Scientist: Our target is the S26 family signal peptidase from Hyphomonas chukchiensis; enzymes of this family cut signal peptides from exported proteins. The site poses a mixed problem. Exposed strands offer backbone groups that want partners, greasy valine, isoleucine and tryptophan side chains want cover, and lysines, arginines and aspartates sit close by. How does a 63-residue minibinder satisfy all of that? These are the sequences.

Target: MDGVSRGDLVVSNLPEEASKLASERHYLAPGIPVIKTVRALDGDRVCEIDGVLEINGAPTVRLLPADRLGRALPSPWKGCSQLQPGEVLLLSDRTPDSFDGRYFGAVRKSDIVGQAVWLGGAGKQPVEDGFEESGMRPEVT

Starting binder: MKKKPLLFKPKGEDTIYTLTLVADEENDIDLAAKASLKGGDTLIVSFDPSINEDTNEIEFKKL

Co-folded model of the target and the binder:
Amino acid sequence: MDGVSRGDLVVSNLPEEASKLASERHYLAPGIPVIKTVRALDGDRVCEIDGVLEINGAPTVRLLPADRLGRALPSPWKGCSQLQPGEVLLLSDRTPDSFDGRYFGAVRKSDIVGQAVWLGGAGKQPVEDGFEESGMRPEVT
Amino acid sequence: MKKKPLLFKPKGEDTIYTLTLVADEENDIDLAAKASLKGGDTLIVSFDPSINEDTNEIEFKKL
Repeated sequence: MDGVSRGDLVVSNLPEEASKLASERHYLAPGIPVIKTVRALDGDRVCEIDGVLEINGAPTVRLLPADRLGRALPSPWKGCSQLQPGEVLLLSDRTPDSFDGRYFGAVRKSDIVGQAVWLGGAGKQPVEDGFEESGMRPEVT
Repeated sequence: MKKKPLLFKPKGEDTIYTLTLVADEENDIDLAAKASLKGGDTLIVSFDPSINEDTNEIEFKKL
């Protein structure tokens, strides 16, 4: 496939419905891609249980029931779903208010426009927890 | 000055771009990153669009 791996930081367009929702609710302007971490790929099982998103049985992020204005958020992971070929779950695990795949579901690999990496991060991004090493104290600053 | 550079490699290109962070200094939050692409267009990407922040769209105008 395209070499997309769990833990990769990628830049992706939003799916059409997600982009429309984000624009209508002012979460994100139309045409602006997002930078997120790959948290699940085809074959992974994603479930929403008691407001928590689980990936292969591991609790990963919390789901909010509504946005700040009380508007309902999509619930694409009710029950459980197994990702299909070409589907990718993108999350910002460290951000409770993130508009990401916990609400708009999987993106397609064709929505991903490139990969990103923090320089000096030992060539590896934080994985399951969304932790990033973007703050290493020393030499960058 | 505050963080390590963020690199971006588009699919289908060999070019690697350095993304410049766009921060909300009042809240000490990185909102976006941008780069000037070959061909002159500006790429802007959002880090964390928020379901609770109505002003995100205004700050990330696309060129």

Colleague: One caution first: the structures and binding effects we discuss are all inferred by computation, not observed in experiments. In the starting model, binder residues 5 to 11 run along target residues 113 to 119, pairing backbone to backbone. Binder Ser46 pairs likewise with target Pro33 and Ile35, and the binder's 47–52 loop reaches target Phe99 and Arg68.

Scientist: Take that loop first. The variant has isoleucine 51 to tyrosine, asparagine 52 to proline and asparagine 56 to isoleucine. Ile51 lies among target Tyr27, Leu64, Asp67, Leu73, Asp97, Phe99 and Tyr103. The side chains of Asn52 and Asn56 hydrogen-bond to the backbone of target Arg68 and Tyr27.

Colleague: It is predicted to bind worse, so the parent sequence stays. The model doesn't place the variant reliably, so I can't read its new contacts. A likely factor is that proline and isoleucine side chains can't replace the asparagines' hydrogen bonds.

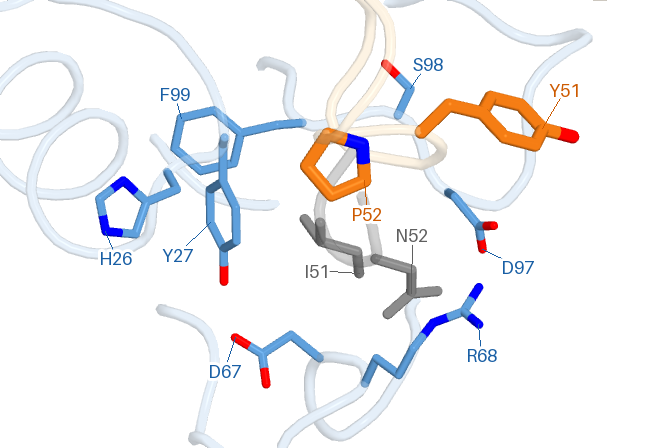
Isoleucine 51 to tyrosine and asparagine 52 to proline, laid onto the earlier design's pose, with the old side chains gray, the new ones orange and target residues including Tyr27, Arg68 and Phe99 blue. The close-ups each come from a single predicted structure, whose polar contacts are dashed; the discussion ignores those that don't recur across predictions.

Scientist: Next, leucine 6 to tryptophan, proline 49 to aspartate and asparagine 52 to valine. Leu6 covers target Val117 and Trp118, while Pro49 touches target Leu28, Val34 and Phe99.

Colleague: This one is also predicted to diminish binding, and its pose is too uncertain to interpret. Aspartate 49 would put a negative charge against nonpolar neighbors, which probably hurts, though the three substitutions can't be separated.

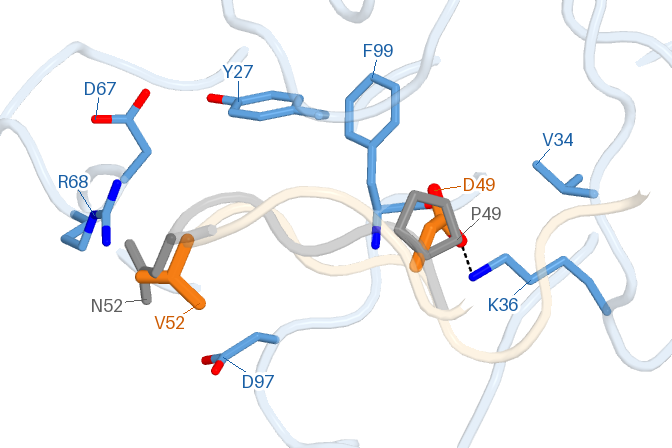
Proline 49 to aspartate and asparagine 52 to valine, near target Val34, Arg68 and Phe99.

Scientist: What about the first strand: lysine 4 to arginine, leucine 6 to methionine and lysine 9 to glutamate? Lys4 only grazes the target around Trp118, and Lys9 pairs through its backbone with target Gln115.

Colleague: The predictions rate the trio harmful, and the parent sequence is unchanged. With no dependable pose, and with Lys9 held only through its backbone, the contacts don't say which substitution matters.

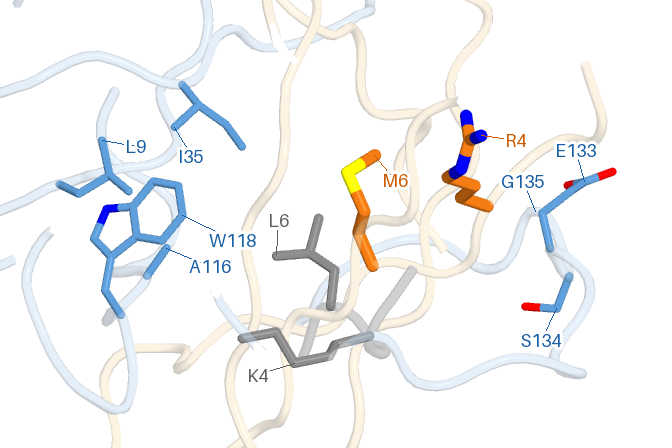
Leucine 6 to methionine and lysine 4 to arginine, near target Ile35, Ala116 and Trp118.

Scientist: Now alanine 23 to arginine, valine 45 to alanine and isoleucine 51 to proline. Ala23 has no steady contact, and Val45 touches target Val11, Pro33 and Ile35. Ile51 is the well-buried loop residue from before.

Colleague: That variant is predicted to boost binding, so Arg23, Ala45 and Pro51 all join the parent sequence. Ala45 keeps target Pro33 and Ile35 but leaves Val11. Pro51 keeps Tyr27, Asp67, Leu73 and Phe99, and its backbone bond moves from target Asp97 to Arg68. Binder Asn52 stops packing on Arg68. Contacts are lost overall, so they don't explain the gain.

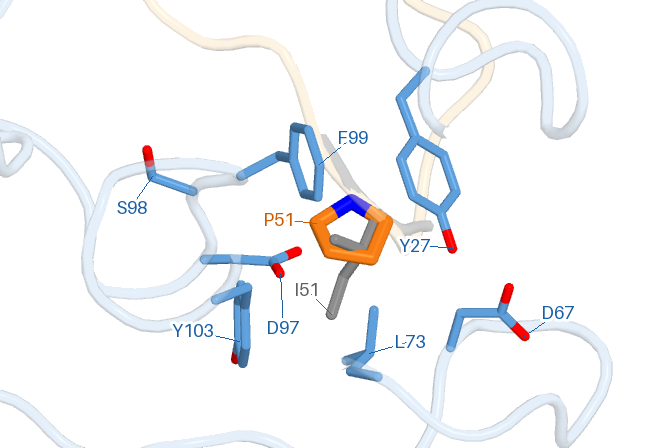
Isoleucine 51 to proline, near target Tyr27, Asp67, Leu73 and Phe99.

Scientist: Then phenylalanine 47 to methionine, threonine 55 to serine and phenylalanine 60 to tyrosine. Phe47 touches target Ile35, Arg94 and Trp118, and its backbone bonds to Lys36. Thr55 brushes target His26 and Tyr27; Phe60 rests on target Ile32.

Colleague: Predicted to be harmless: about level with the parent sequence, which therefore stays. Met47 keeps every contact Phe47 had, plausibly because it is also large and nonpolar. Ser55 gains hydrogen bonds to target His26 and Tyr27, and Tyr60 extends to target Leu28 and Ala29, yet neither shows up as a benefit.

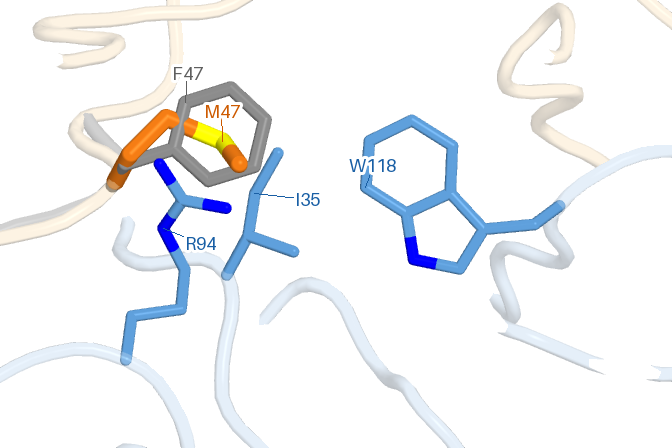
Phenylalanine 47 to methionine, near target Ile35, Arg94 and Trp118.

Scientist: Does tyrosine serve at 47? This variant has phenylalanine 47 to tyrosine, glutamate 13 to leucine and serine 50 to asparagine. Glu13 touches nothing steadily, and Ser50 hydrogen-bonds to target Asp97.

Colleague: The variant is predicted to bind worse and isn't adopted. Tyr47 still meets target Ile35, Arg94 and Trp118, but the backbone bond to Lys36 is gone. Asn50 packs on target Asp97 and Ser98 without the old hydrogen bond, and Leu13 stays clear of the target. Those lost bonds may account for the drop.

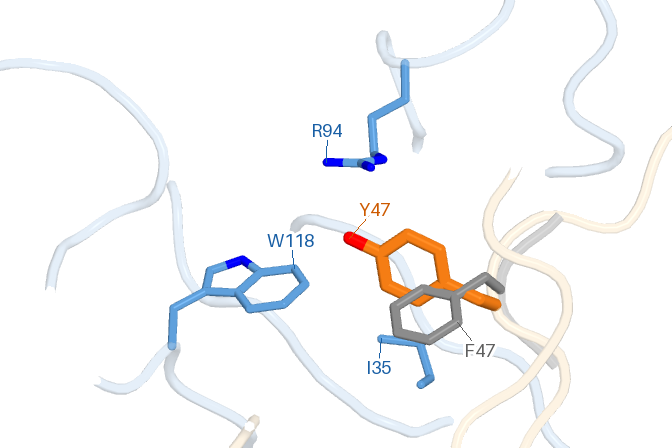
Phenylalanine 47 to tyrosine, near target Ile35, Arg94 and Trp118.

Scientist: Consider leucine 21 to tyrosine, leucine 43 to phenylalanine and lysine 61 to alanine. Leu21 sits on target Trp118, Leu43 skims target Val11 and Pro33, and Lys61 has no steady contact.

Colleague: Here too the prediction is diminished binding, and the parent sequence holds. Oddly, the contacts look intact or better: Tyr21 remains on Trp118, Phe43 settles firmly against Val11 and Pro33, and binder Ser50 and Asn52 gain packing on target Asp97 and Arg68. Ala61 still touches nothing. The interface doesn't explain this result.

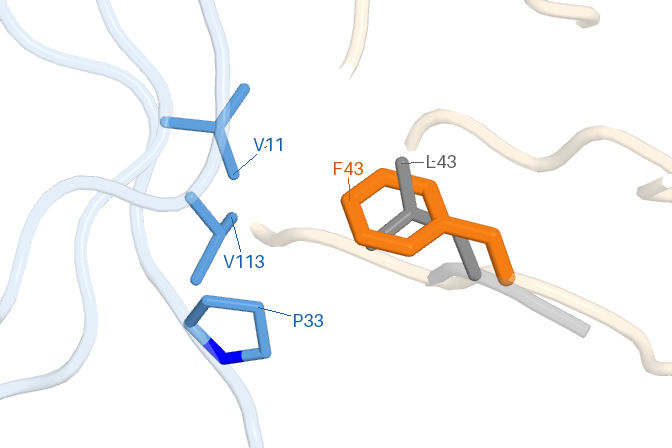
Leucine 43 to phenylalanine, near target Val11, Pro33 and Val113.

Scientist: Next come proline 5 to tyrosine, isoleucine 29 to valine and alanine 45 to glycine. Pro5 packs on target Leu119 and pairs with its backbone, Ile29 has no steady contact, and Ala45 touches target Pro33 and Ile35.

Colleague: Much worse binding is predicted, and none of the three is kept. The variant has no trustworthy pose. Glycine 45 has no side chain to cover Pro33 and Ile35, which may contribute, but the blame can't be divided.

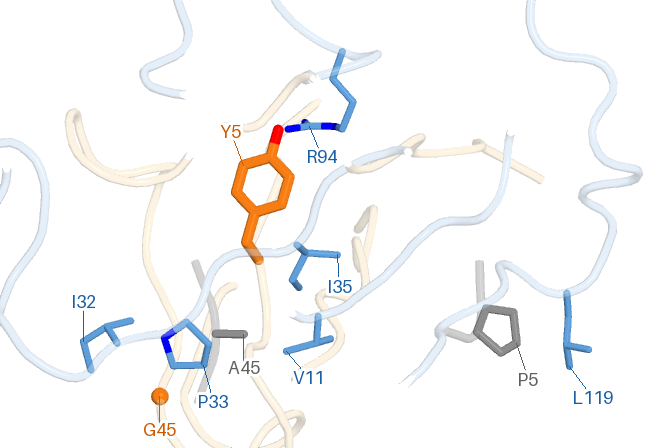
Proline 5 to tyrosine and alanine 45 to glycine, laid onto the earlier design's pose, near target Pro33, Ile35 and Leu119.

Scientist: Now a charged residue: aspartate 48 to leucine, with proline 51 to tyrosine and aspartate 54 to glutamate. Asp48 forms salt bridges with target Lys36 and Arg94, hydrogen-bonds to Ser92 and packs on Thr95. Asp54 barely reaches target His26 and Arg68.

Colleague: The combination is predicted to be very harmful, so the parent sequence remains. Its placement is unreliable, but uncharged leucine cannot form Asp48's salt bridges, a probable part of the loss.

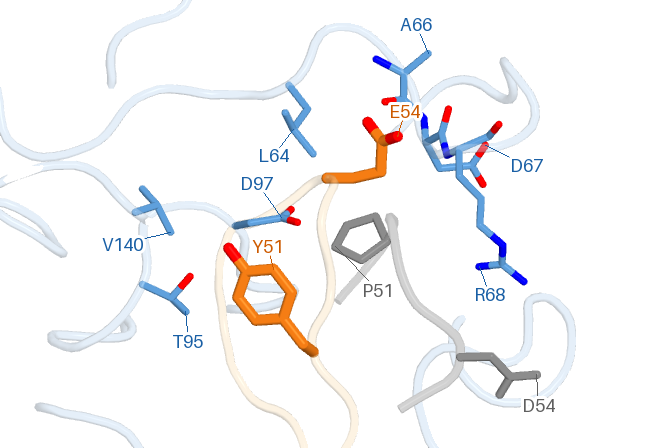
Proline 51 to tyrosine and aspartate 54 to glutamate, laid onto the earlier design's pose, near target Asp67, Arg68 and Asp97.

Scientist: Methionine 47 and serine 55 return, this time with proline 49 to valine. Pro49 still touches target Leu28, Val34 and Phe99, with a backbone pairing to Phe99.

Colleague: This variant is predicted to bind better, and Met47, Val49 and Ser55 enter the parent sequence. Met47 again keeps its contacts, and Ser55 just grazes target His26. Val49 retains the pairing with Phe99 but now packs on target Tyr27. Since Met47 and Ser55 bring no gain alongside Tyr60, Val49 is the likelier source, though no variant isolates it.

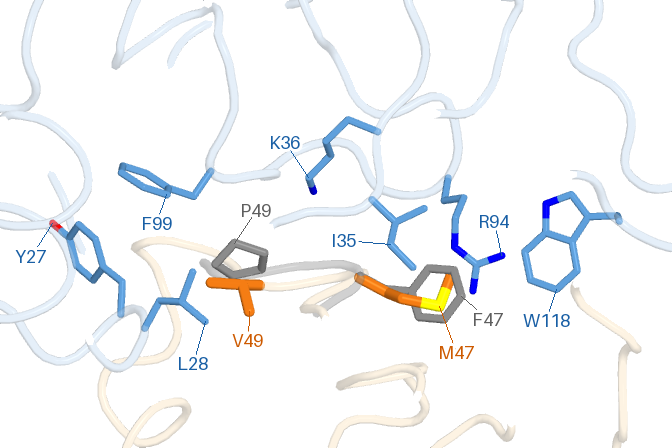
Proline 49 to valine and phenylalanine 47 to methionine, near target Tyr27, Ile35, Phe99 and Trp118.

Scientist: How much trimming is tolerated? Leucine 6 to alanine, lysine 11 to leucine and methionine 47 to glutamine. Leu6 now covers target Ala116, Val117 and Trp118. Lys11's side chain hydrogen-bonds to the backbone of target Ile112, while its own backbone pairs with Val113.

Colleague: Binding is predicted to fall sharply, and the parent sequence stands. No clear pose emerges. Leucine 11 can't make lysine's side-chain hydrogen bond, which is one plausible cost among three.

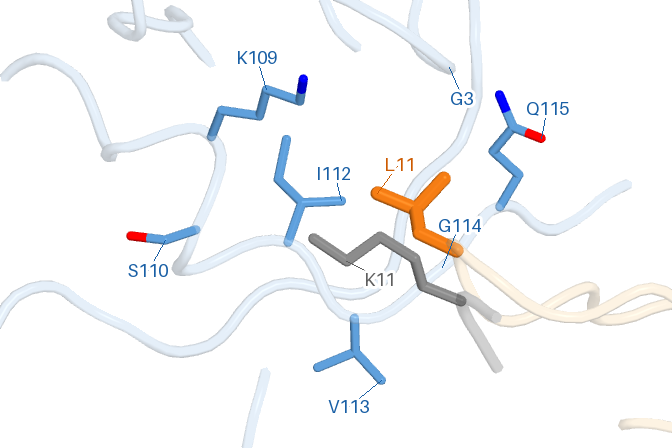
Lysine 11 to leucine, near target Lys109, Ile112 and Val113.

Scientist: And lysine 4 to tyrosine, leucine 7 to isoleucine and proline 10 to lysine? Lys4 touches target Trp118 and sits near the like charge of target Lys124. Leu7 packs on target Val117 and Leu119 and pairs with Val117's backbone; Pro10 scarcely meets target Val113 and Gly114.

Colleague: No real change is predicted, so the parent sequence is retained. Ile7 reproduces all of Leu7's contacts, as expected from a nonpolar residue of equal size. Tyr4 stays on Lys124 but leaves Trp118, Lys10 remains peripheral, and binder Met47 loses target Arg94.

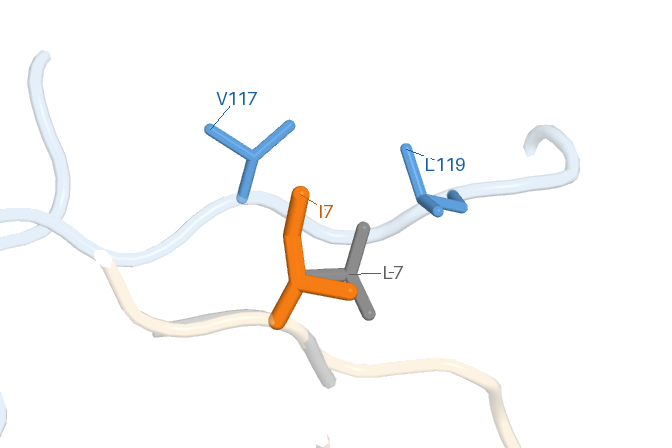
Leucine 7 to isoleucine, near target Val117 and Leu119.

Scientist: Next, proline 5 to tyrosine again, leucine 43 to phenylalanine again, and methionine 47 to aspartate. Could a negative charge at 47 exploit target Arg94?

Colleague: The predictions say otherwise: binding is much worse, and nothing carries over. The modelled pose is too vague to show contacts. Aspartate probably suits nonpolar Ile35 and Trp118 poorly, although Tyr5 and Phe43 also belong to other losing variants.

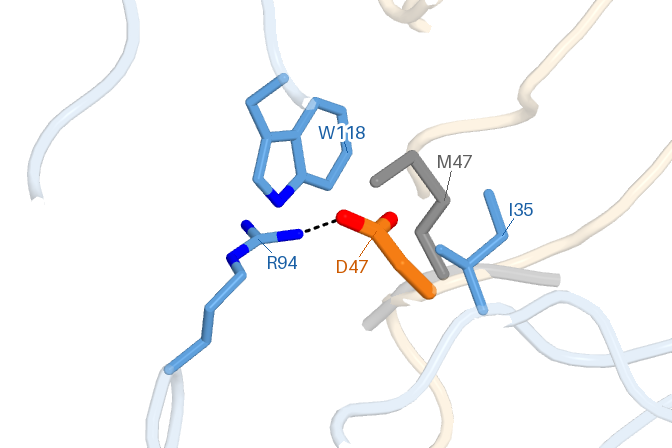
Methionine 47 to aspartate, near target Ile35, Arg94 and Trp118.

Scientist: A pair this time: methionine 1 to asparagine and glutamate 53 to lysine. Met1 has no steady contact, and Glu53 barely touches target Arg68.

Colleague: Together they are predicted to be helpful, and both Asn1 and Lys53 are carried forward. Lys53 packs on target Tyr27, while Asn1 merely grazes target Val140. Binder Asp48 gives up its salt bridge with Arg94 and its packing on Thr95. The new Tyr27 contact may outweigh that, but the pair isn't separated.

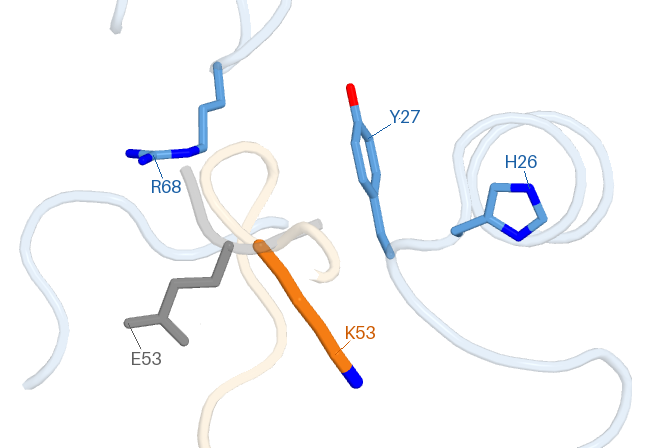
Glutamate 53 to lysine, near target His26, Tyr27 and Arg68.

Scientist: Would arginine replace lysine at 11? It comes with alanine 33 to glutamine, where Ala33 only brushes target Ile35.

Colleague: Far worse binding is predicted, and the parent sequence is kept. Yet Arg11 hydrogen-bonds to the backbone of target Lys109 and Ile112 and still pairs with Val113, losing only its packing there. Gln33 packs on Ile35, binder Leu6 gains Ile35, and Asp48 regains Arg94, while binder Leu21 leaves Trp118. Such modest losses don't explain so large a drop.

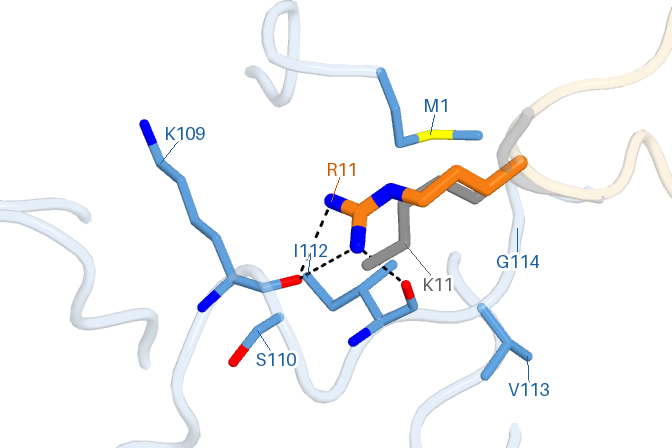
Lysine 11 to arginine, near target Lys109, Ile112 and Val113.

Scientist: One more: proline 10 to tyrosine, leucine 19 to threonine and proline 51 to alanine. Pro10 and Leu19 have only faint contacts, with target Val113 and Gly114 and with Ile35. Pro51 still packs on target Tyr27, Asp67, Leu73 and Phe99.

Colleague: It is predicted to bind far worse and is not taken up. The pose can't be trusted. Alanine 51 offers less nonpolar surface than proline, a possible contributor.

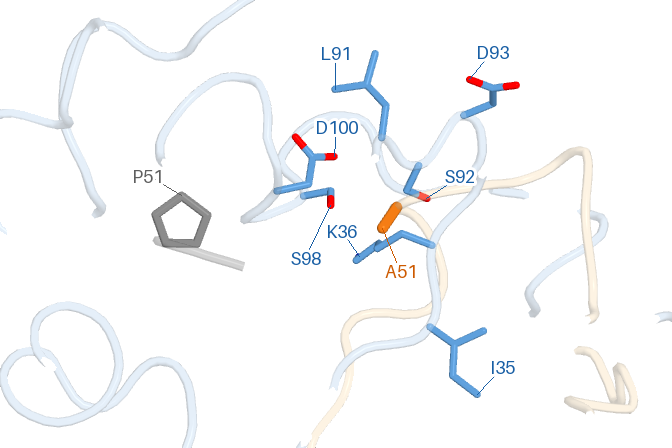
Proline 51 to alanine, laid onto the earlier design's pose, near target Ile35, Ser92 and Ser98.

Scientist: So which sequence finishes best?

Colleague: The parent sequence set by the Asn1 and Lys53 variant, which also carries Arg23, Ala45, Met47, Val49, Pro51 and Ser55. It is predicted to bind far better than the starting binder, with a confident modelled interface.

Final binder: NKKKPLLFKPKGEDTIYTLTLVRDEENDIDLAAKASLKGGDTLIASMDVSPNKDSNEIEFKKL

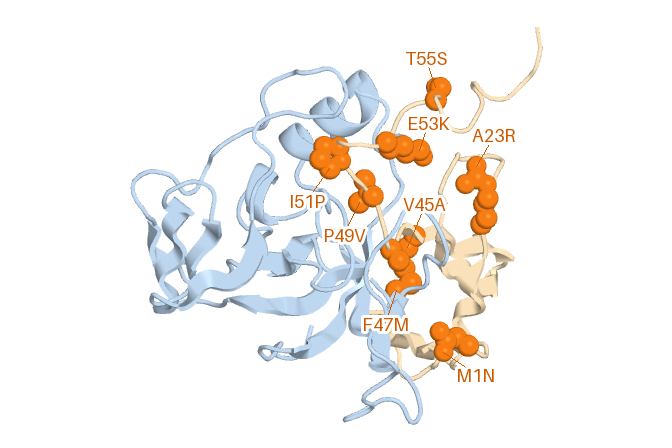
The whole final complex, with the target pale blue, the binder pale orange and the side chains that differ from the start shown as orange spheres.

Scientist: What does this target want from a binder, then?

Colleague: The predictions favor a nonpolar first strand whose backbone pairs with target residues 113 to 119. Leucine at 6 is the safest choice, since tryptophan, methionine and alanine all appear in losing variants; at 7, isoleucine seems as acceptable as leucine. Proline at 5 and lysine at 11 look worth keeping, though their replacements are never tested alone.

At 45, a small side chain over target Pro33 and Ile35 is favored, with glycine perhaps too little. Position 47 wants a large nonpolar residue: methionine matches phenylalanine, whereas tyrosine, glutamine and aspartate all sit in weaker variants. Valine at 49 and proline at 51 accompany gains, while aspartate at 49, and tyrosine or alanine at 51, accompany losses.

For polar contacts, the predictions favor keeping Asp48 near target Lys36, Ser50 on Asp97, and Asn52 on Arg68 and Asp97. Lysine at 53, against target Tyr27, looks useful. What to avoid is charge placed on the greasy patches, or the loss of side chains that hydrogen-bond to the target's backbone. And a tidy set of contacts is no guarantee: the variants with Phe43 and Arg11 keep most of theirs and are still predicted to bind worse.